User: The target is a PaaI family thioesterase from Pseudomonadota.

Target sequence: MTKAEKLAHINTLLPPCLQVLNTKVLDFDNEALTCELAFDVSEQFCHSVNVVQGGNVTVMLDAAMSHAAFVTADDIAGLPSLEIKVSFLEPTLAGPVKARGRVVKMGRSTAFLEGTLINGEGKVSARSTATAKVVRRERGVYAA

Starting antibody Fv, numbered sequentially along each chain: VH: QVQLQESGPGLVKPSQTLSLTCSFSGFSESVSRMAAGWIRQPSGKGLEWLAYIDEDDEKYYNPSLKSRLTISKDTSKNQVSLKITSVTAADTAVYFCARIRRFSFDYWGQGTLVTVSS VL: DIQMTQSTSSLSASVGDRVTITCRASQRIGTYLAWYQQKPGKAVKLLIYYPSTLESGVPSRFSGSGSGTDYTLTISSLQQEDFATYFCQQSFYSSWTFGQGTKLEIK

Structure prediction before any mutation:
């Protein structure tokens, strides 16, 4: 499967929680083990005027980190989170938001991940790290 | 007063590397805390995005040109640079640098003309 | 690859007219849309971002609207200084793309 075909395939399979964030997986890099996502966040996800609630910021970071793992291996059937830590650096506003995920280390049963969120001002608004259990099958979540 | 100033060679021969520099002055932030990019416009034609570099130094390139492009920052000189390898006549254009905010180019330089000709 | 289409390449209008310029994306881009003004001899100027938000210092006669794939820039009462070329631009996808431009000329 070409990169373009894999991106198209993944974008048809995004779960409902990412659909409501108007999520698109834009690119991945199998050498750097990275994935880039874009979101268009409605005011429904804000806790105050135009400021996205921290839990919803965490959803976007988790999506970016997990997709970095899913797109780099065809045998991952699940990535249940063990721990997610988020540092909130700037307000994240409704509207355009982008995220990057990276696999720091892919072990046999444990993945170490990190994420970066870019807010509508083009600033890094949050950073994350995560550990996840790696559930493997012959055909992973996004395998053709 | 804030200013972006493009600097380039004016004339470049085919197959050579085109080097462009954008100098930032008068801004309250250094380029190390900015996102910035490059856009070009061939004569009588539209605008074409080339590349940008964000405040985290992540680099993004136009996919059709990616193999030929390199964007970088020089924080000591407060500059952003673009190189384009193996130029042809199709690379003749006015080249703009611009600051990026709100996923948009909110402040532009005046542009510099580069002609690729033997 | 995503295309931004400004179906009208040139418009003629008079001072005082209401002018509307359209832009269509080949795929949904949501709020990742901006409008720019280009005049000969001057720096390109950002007018509007997030389809309808006016950039600081831009006159209130400029407005934008649209969502999904269809967007408009409106000048409510055209001034002498508004004769220029106008571009839309999307930043949702990895390849940032501009429309072809619409040149607004004196009638």
């Amino acid at each position: 499967m070409t990169k373009a075909e894999k991106l198209a395939h993944i974008n048809t399979l995004l779960p409902p929680c990412l659909q409501v964030l108007n999520t698109k997986v834009l690119d991945f890099d199998n050498e750097a083990l990275t994935c880039e996502l874009a979101f268009d966040v409605s005011e429904q996800f804000c806790h105050s005027v135009n400021v996205v609630q921290g839990g919803n910021v965490t959803v976007m970071l988790d999506a970016a980190m997990s997709h970095a793992a899913f797109v780099t291996a065809d045998d991952i059937a699940g990535l249940p989170s063990l721990e997610i830590k988020v540092s909130f650096l700037e307000p994240t506003l409704a509207g355009p938001v982008k995220a990057r995920g990276r696999v720091v280390k892919m072990g046999r049963s444990t993945a170490f991940l990190e994420g970066t969120l870019i807010n509508g001002e083009g600033k890094v608004s949050a950073r994350s790290t995560a550990t996840a259990k790696v559930v493997r099958r012959e055909r992973g979540v996004y395998a053709a | 007063q804030v200013q972006l100033q493009e600097s380039g060679p004016g004339l470049v021969k085919p197959s050579q590397t085109l080097s462009l520099t954008c100098s930032f002055s008068g801004f309250s932030e250094s380029v190390s805390r900015m996102a910035a990019g490059w856009i070009r416009q061939p004569s009588g034609k539209g605008l074409e995005w080339l590349a940008y570099i964000d405040e985290d130094d992540e680099k993004y390139y136009n996919p059709s040109l990616k193999s030929r492009l390199t964007i970088s920052k020089d924080t000591s000189k407060n500059q952003v640079s673009l190189k384009i390898t193996s130029v042809t006549a199709a690379d003749t254009a006015v080249y703009f640098c611009a600051r990026i905010r709100r996923f948009s180019f909110d402040y532009w330089g005046q542009g510099t003309l580069v002609t690729v000709s033997s | 690859d995503i295309q931004m289409t400004q179906s009208t390449s040139s418009l003629s209008a008079s001072v005082g007219d209401r002018v509307t310029i359209t832009c269509r994306a080949s795929q949904r881009i949501g709020t990742y849309l901006a409008w720019y003004q280009q005049k000969p001899g001057k720096a390109v100027k950002l007018l509007i971002y997030y389809p309808s938000t006016l950039e600081s210092g831009v006159p209130s006669r400029f407005s934008g609207s649209g969502s999904g794939t269809d967007y408009t820039l409106t000048i409510s009462s055209l001034q002498q200084e508004d004769f220029a070329t106008y571009f839309c631009q999307q930043s949702f996808y990895s390849s940032w793309t501009f429309g072809q431009g619409t040149k607004l000329e004196i009638k």

All structures and effects on binding here are computed, and none has been tested by experiment.

Does light-chain Y32F strengthen or weaken the complex with the target?

Advisor: It is predicted to strengthen it, and this variant becomes the incumbent, the design on which further mutations are made. In CDR-L1, Tyr32 hydrogen-bonds to the backbone of target Phe39 and Val97. Phenylalanine gives up those bonds but keeps its ring against target Pro96 and Lys98, and also meets Ala38. The hydroxyl may not repay the cost of shedding water, although heavy-chain contacts shift too.

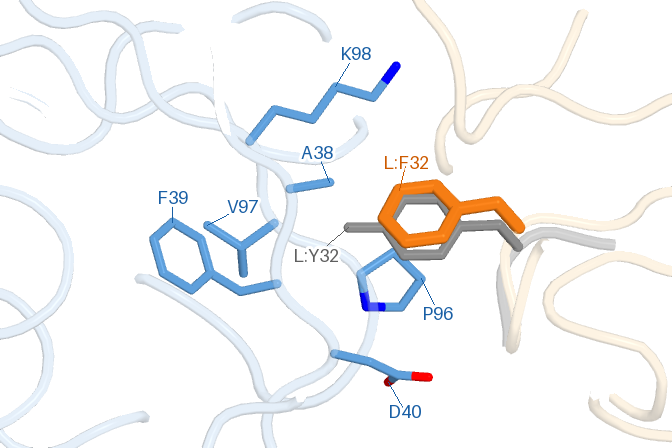
Light-chain Y32F near target Phe39, Pro96, Val97 and Lys98, with the old side chain gray, the new one orange and target residues blue. Here and below, any dashes link polar atoms that lie close in one sampled model; the description keeps to bonds found in a majority of the models.

User: Would heavy-chain E55F help or hurt the interaction?

Advisor: It would hurt badly, according to the prediction. Glu55 in CDR-H2 lies against target Lys123, hydrogen-bonds to the backbone of Val124 and pairs its own backbone with that of Gly122. The phenylalanine variant cannot be placed reliably on the target, so its contacts are unknown. A bulky ring is plausibly a poor substitute for a hydrogen-bonding carboxylate.

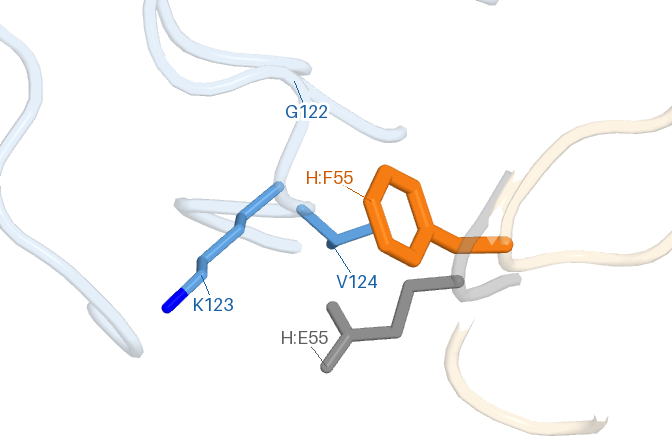
Heavy-chain E55F with target Gly122, Lys123 and Val124.

User: Does heavy-chain R101Y loosen the binder's hold on the target?

Advisor: Yes, the predicted hold is much weaker. Arg101 in CDR-H3 forms a salt bridge with target Glu121. Tyrosine still touches that glutamate and hydrogen-bonds to it, but the charge pairing is gone, and heavy-chain Asp56 loses contact with target Val124. This variant alone cannot separate the effect of losing the charge from that of adding a ring.

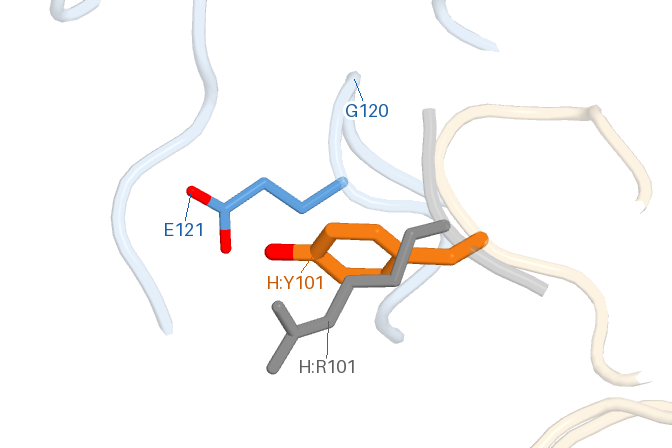
Heavy-chain R101Y beside target Gly120 and Glu121.

User: Does light-chain S94D reduce binding?

Advisor: Yes, it sharply reduces predicted binding. Ser94 in CDR-L3 hydrogen-bonds to target Glu36. With aspartate, no dependable arrangement of the complex emerges. A reasonable inference is that the new negative charge repels the glutamate that serine had as a partner.

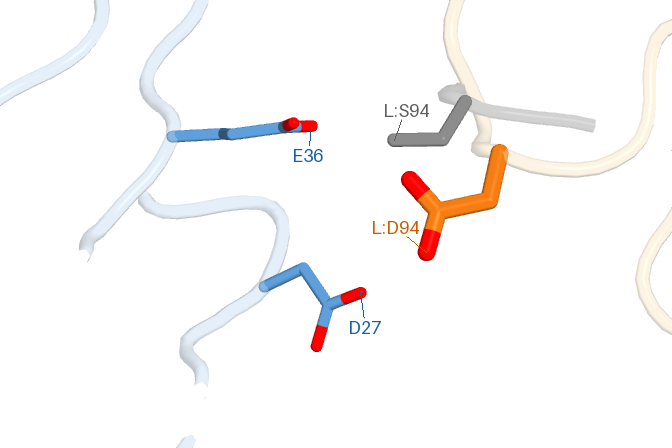
Light-chain S94D, overlaid on the earlier design's pose, near target Asp27 and Glu36.

User: Briefly: light-chain S94T and binding?

Advisor: It improves predicted binding, so the incumbent now carries S94T along with Y32F. Threonine trades the serine's hydrogen bond to target Glu36 for contact with target Leu26, while heavy-chain Tyr60 settles against Glu36. The added methyl group probably suits the nonpolar leucine, and it brings no charge to this acidic neighborhood.

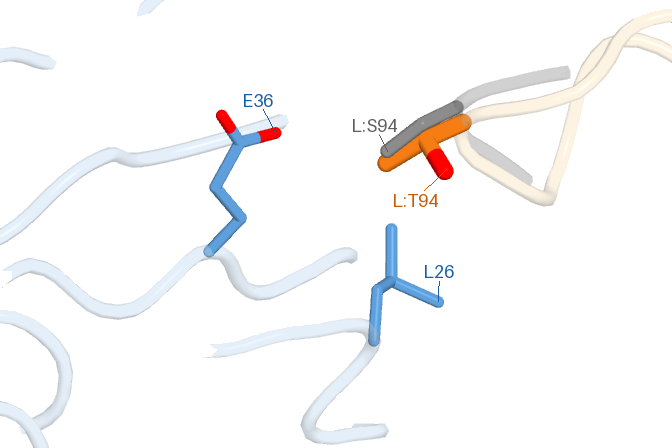
Light-chain S94T with target Leu26 and Glu36.

User: How does the light-chain F32Y variant stack up against the incumbent on binding?

Advisor: It falls behind in the prediction, so light-chain Phe32 stays. Both rings rest against target Pro96 and Lys98, and tyrosine restores the hydrogen bonds to the backbone of target Phe39 and Val97. Heavy-chain Arg102 even regains a salt bridge with target Glu121. The contacts alone do not explain the decline, but it agrees with the earlier comparison and suggests that burying this hydroxyl has a cost.

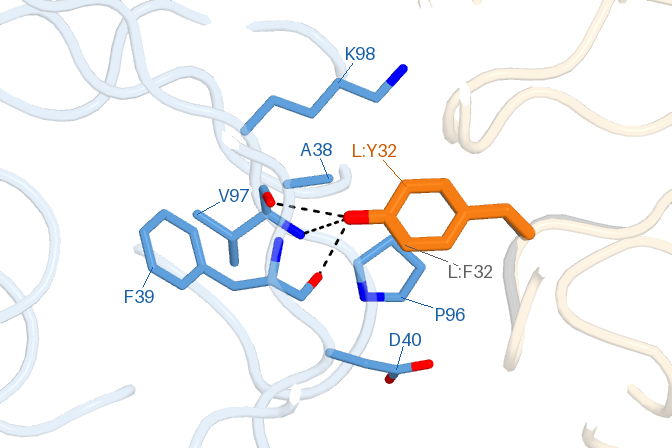
Light-chain F32Y among target Phe39, Pro96, Val97 and Lys98.

User: Does heavy-chain E29Y strengthen or weaken the complex?

Advisor: It greatly weakens the modeled complex. Glu29 in CDR-H1 makes a salt bridge with target Lys123, whereas tyrosine finds no lasting partner on the target. The mutation appears to remove a useful charge pair and offer nothing in return.

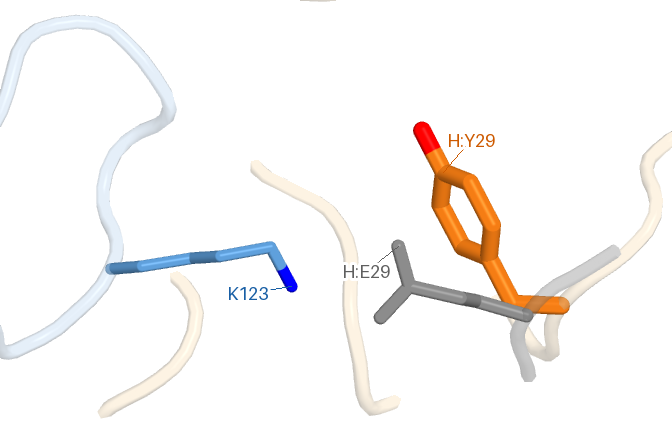
Heavy-chain E29Y and target Lys123.

User: Would heavy-chain E55L help or hurt the interaction?

Advisor: It is expected to hurt a great deal. Leucine still touches target Gly122 and Lys123, but lacks the glutamate's hydrogen bonds to the backbone of Gly122 and Val124. Nearby, heavy-chain Arg33 loses its hydrogen bond to target Lys123, and heavy-chain Asp56 its salt bridge with target Arg100. The glutamate may therefore help position its neighbors as well as itself.

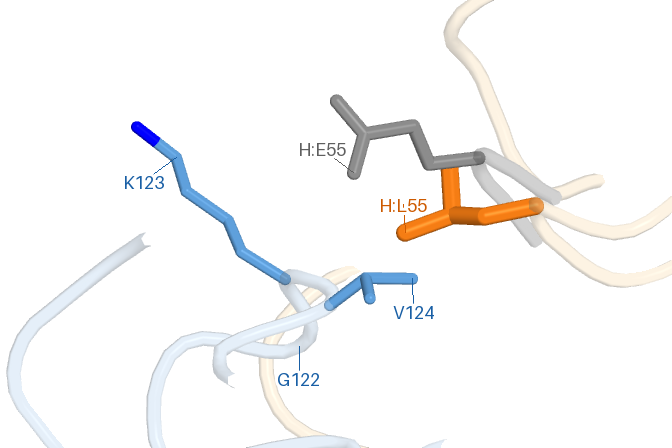
Heavy-chain E55L beside target Gly122, Lys123 and Val124.

User: Does heavy-chain E55D reduce how well the binder holds on?

Advisor: Yes, the computed hold is reduced, though less severely than with leucine or phenylalanine. Aspartate keeps the charge, the backbone pairing with target Gly122 and the contact with Lys123, but misses the backbone of Val124. Heavy-chain Tyr60 also loses touch with target Glu36. Since aspartate is a methylene shorter than glutamate, reach seems to matter here alongside charge.

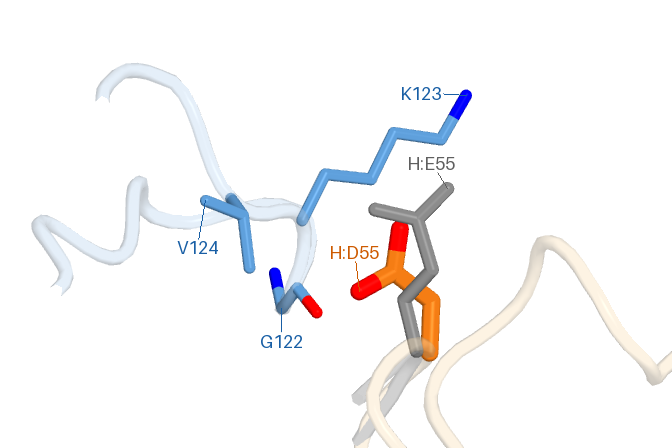
Heavy-chain E55D near target Gly122, Lys123 and Val124.

User: Does heavy-chain Y60Q reduce binding to the target?

Advisor: Yes, predicted binding drops. Tyr60 in CDR-H2 leans against target Glu36 and hydrogen-bonds to both it and target Arg100. Glutamine retains only the hydrogen bond to Glu36. A flexible amide probably cannot match a broad ring that holds its hydroxyl between these charged residues.

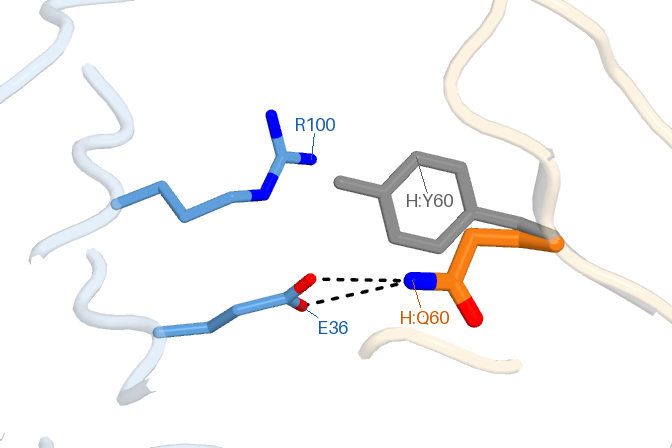
Heavy-chain Y60Q with target Glu36 and Arg100.

User: Briefly: heavy-chain D54L and binding?

Advisor: It improves computed binding, and D54L joins the light-chain mutations in the incumbent. Asp54 in CDR-H2 forms a salt bridge with target Arg100 and touches Gly122. Leucine instead rests against target Ile118, which heavy-chain Phe103 now also contacts. A small hydrophobic cluster around that isoleucine seems to outweigh the lost salt bridge, perhaps because heavy-chain Asp56 still pairs with target Arg100.

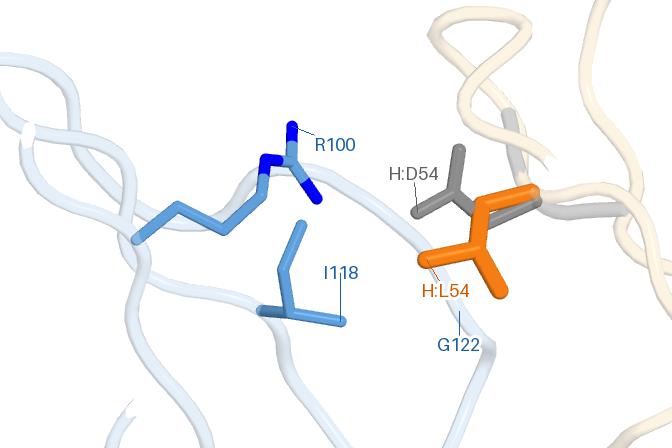
Heavy-chain D54L among target Arg100, Ile118 and Gly122.

User: How does the heavy-chain R101G variant compare with the incumbent on binding?

Advisor: It is roughly level in the prediction, so the incumbent keeps its arginine. Glycine gives up the salt bridge with target Glu121 and only grazes Gly120 and Glu121. That bridge thus looks dispensable, at least in this background. The large penalty for tyrosine more likely comes from accommodating its ring than from losing the charge.

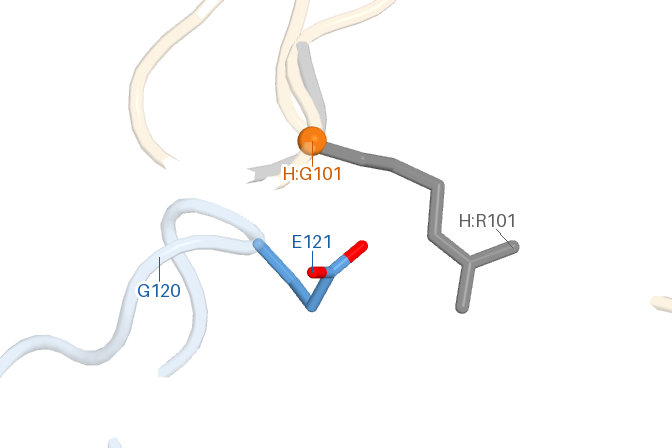
Heavy-chain R101G near target Gly120 and Glu121.

User: Does light-chain F92I strengthen or weaken the complex?

Advisor: It is predicted to weaken it considerably. Phe92 in CDR-L3 spreads over target Lys24, Leu26 and Ala38. Isoleucine keeps the backbone hydrogen bond to target Lys98 but loses that packing, and light-chain Phe32 loses contact with target Phe39. Being hydrophobic is apparently not enough, as a shorter side chain that branches next to the backbone may be unable to reach this surface.

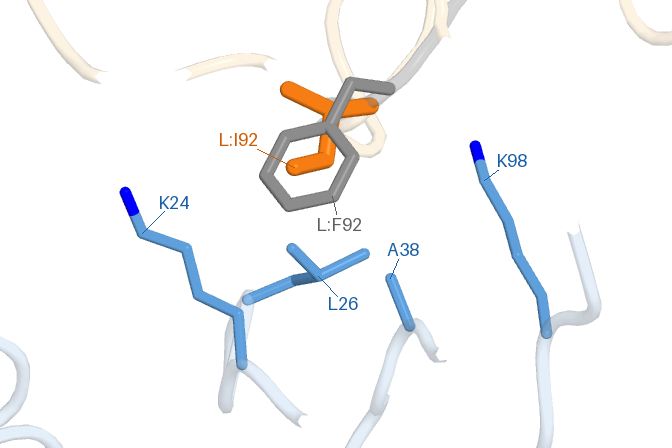
Light-chain F92I with target Lys24, Leu26, Ala38 and Lys98.

User: Would heavy-chain F103S help or hurt the interaction?

Advisor: It would hurt the modeled interaction severely. Phe103 in CDR-H3 nestles between target Pro96 to Lys98 and Ile118 to Gly120. With serine, the antibody adopts a different pose, in which this position meets target Ser48, Val49 and Asn50. The shift suggests that the ring anchors the antibody at its original site.

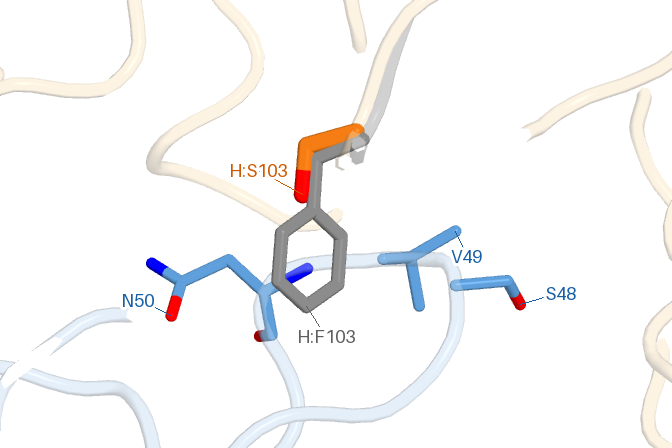
Heavy-chain F103S near target Ser48, Val49 and Asn50, with the old binder overlaid on the new pose.

User: Does light-chain F92T loosen the binder's hold?

Advisor: Yes, the expected hold is far weaker. The prediction yields no trustworthy placement, so there are no new contacts to compare. Threonine branches like isoleucine but is smaller and more polar, and presumably cannot cover target Lys24, Leu26 and Ala38 as phenylalanine does.

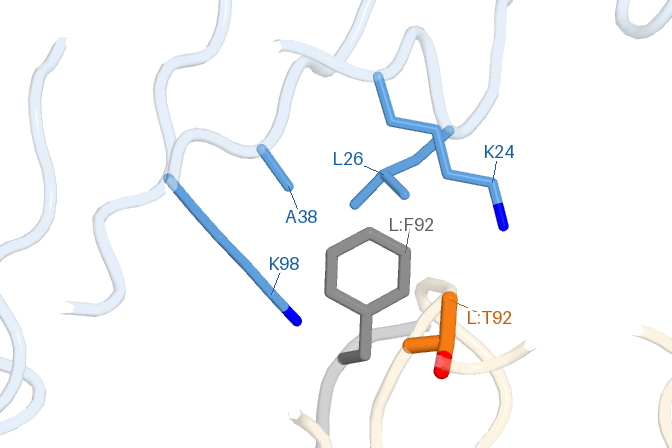
Light-chain F92T beside target Lys24, Leu26, Ala38 and Lys98.

User: Does heavy-chain I100D reduce binding?

Advisor: Yes, predicted binding falls steeply. Ile100 in CDR-H3 only brushes target Gly120 and Glu121, and aspartate makes no persistent contact, so direct interactions explain little. Elsewhere, heavy-chain Ala35 and Glu55 lose contacts with target Gly122, while light-chain Tyr50 gains some with target Gly120. Isoleucine may support the loop's shape, or an acid may be unwelcome near target Glu121.

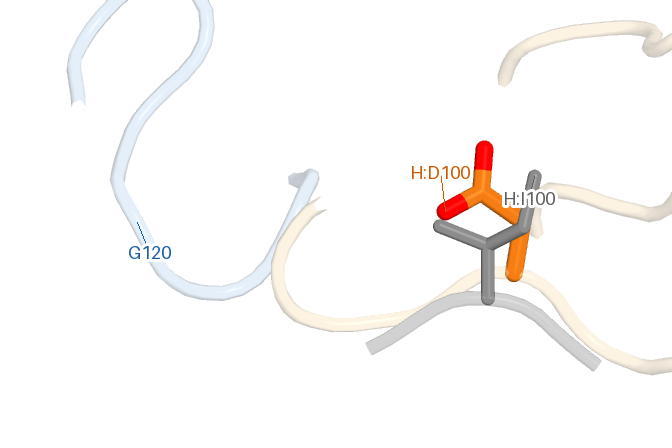
Heavy-chain I100D and target Gly120.

User: Briefly: light-chain F92M and binding?

Advisor: No real effect is predicted, and the incumbent keeps phenylalanine. Methionine preserves the contacts with target Lys24 and Ala38 and the backbone hydrogen bond to Lys98, though it misses Leu26. Set beside isoleucine and threonine, this suggests that the position needs nonpolar reach without early branching, and that an aromatic ring is optional.

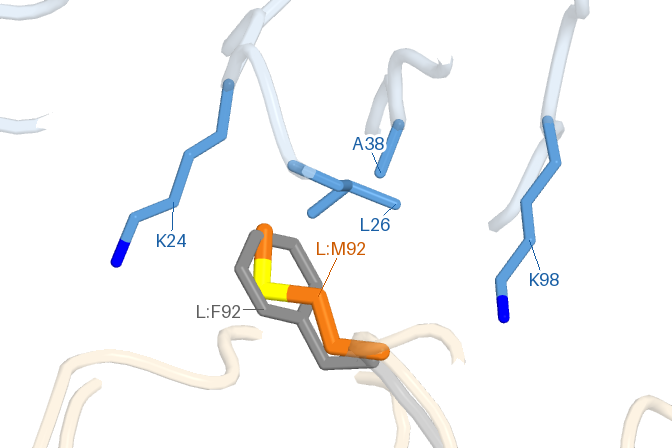
Light-chain F92M near target Lys24, Leu26, Ala38 and Lys98.

User: Which design ranks best overall, and what does this target want from a binder?

Advisor: The best combines light-chain Y32F and S94T with heavy-chain D54L. Its predicted binding is far better than that of the starting antibody, and its interface is modeled with confidence.

Final sequence: VH: QVQLQESGPGLVKPSQTLSLTCSFSGFSESVSRMAAGWIRQPSGKGLEWLAYILEDDEKYYNPSLKSRLTISKDTSKNQVSLKITSVTAADTAVYFCARIRRFSFDYWGQGTLVTVSS VL: DIQMTQSTSSLSASVGDRVTITCRASQRIGTFLAWYQQKPGKAVKLLIYYPSTLESGVPSRFSGSGSGTDYTLTISSLQQEDFATYFCQQSFYTSWTFGQGTKLEIK

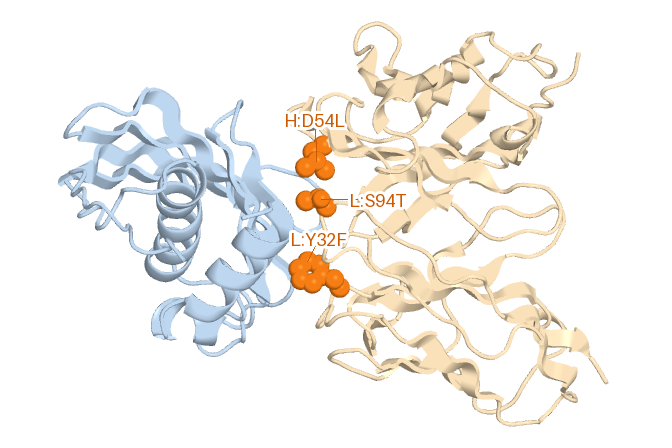
The whole final complex, with the target pale blue, the binder pale orange and the side chains of light-chain Y32F and S94T and heavy-chain D54L as orange spheres.

The predictions favor nonpolar contact across the target's strands. Heavy-chain Phe103 appears to be the anchor, joined at target Ile118 by heavy-chain Leu54. In the light chain, they prefer phenylalanine to tyrosine at position 32, against target Pro96 and Lys98. They also favor phenylalanine or methionine at light-chain 92, over target Lys24 and Ala38, and threonine at light-chain 94, beside target Leu26.

Around that surface, they favor specific polar partners from the heavy chain: Glu29 for target Lys123, the full length of Glu55 for the backbone of target Val124, and Tyr60 for target Glu36. Heavy-chain 101 accepts arginine or glycine, and heavy-chain Ile100 is worth keeping despite its slight contact.

In the light chain, the predictions argue against isoleucine or threonine at 92 and aspartate at 94. In the heavy chain, they argue against aspartate at 100, tyrosine at 29 or 101, a shorter or nonpolar residue at 55, and trading the rings at 60 and 103 for smaller polar side chains.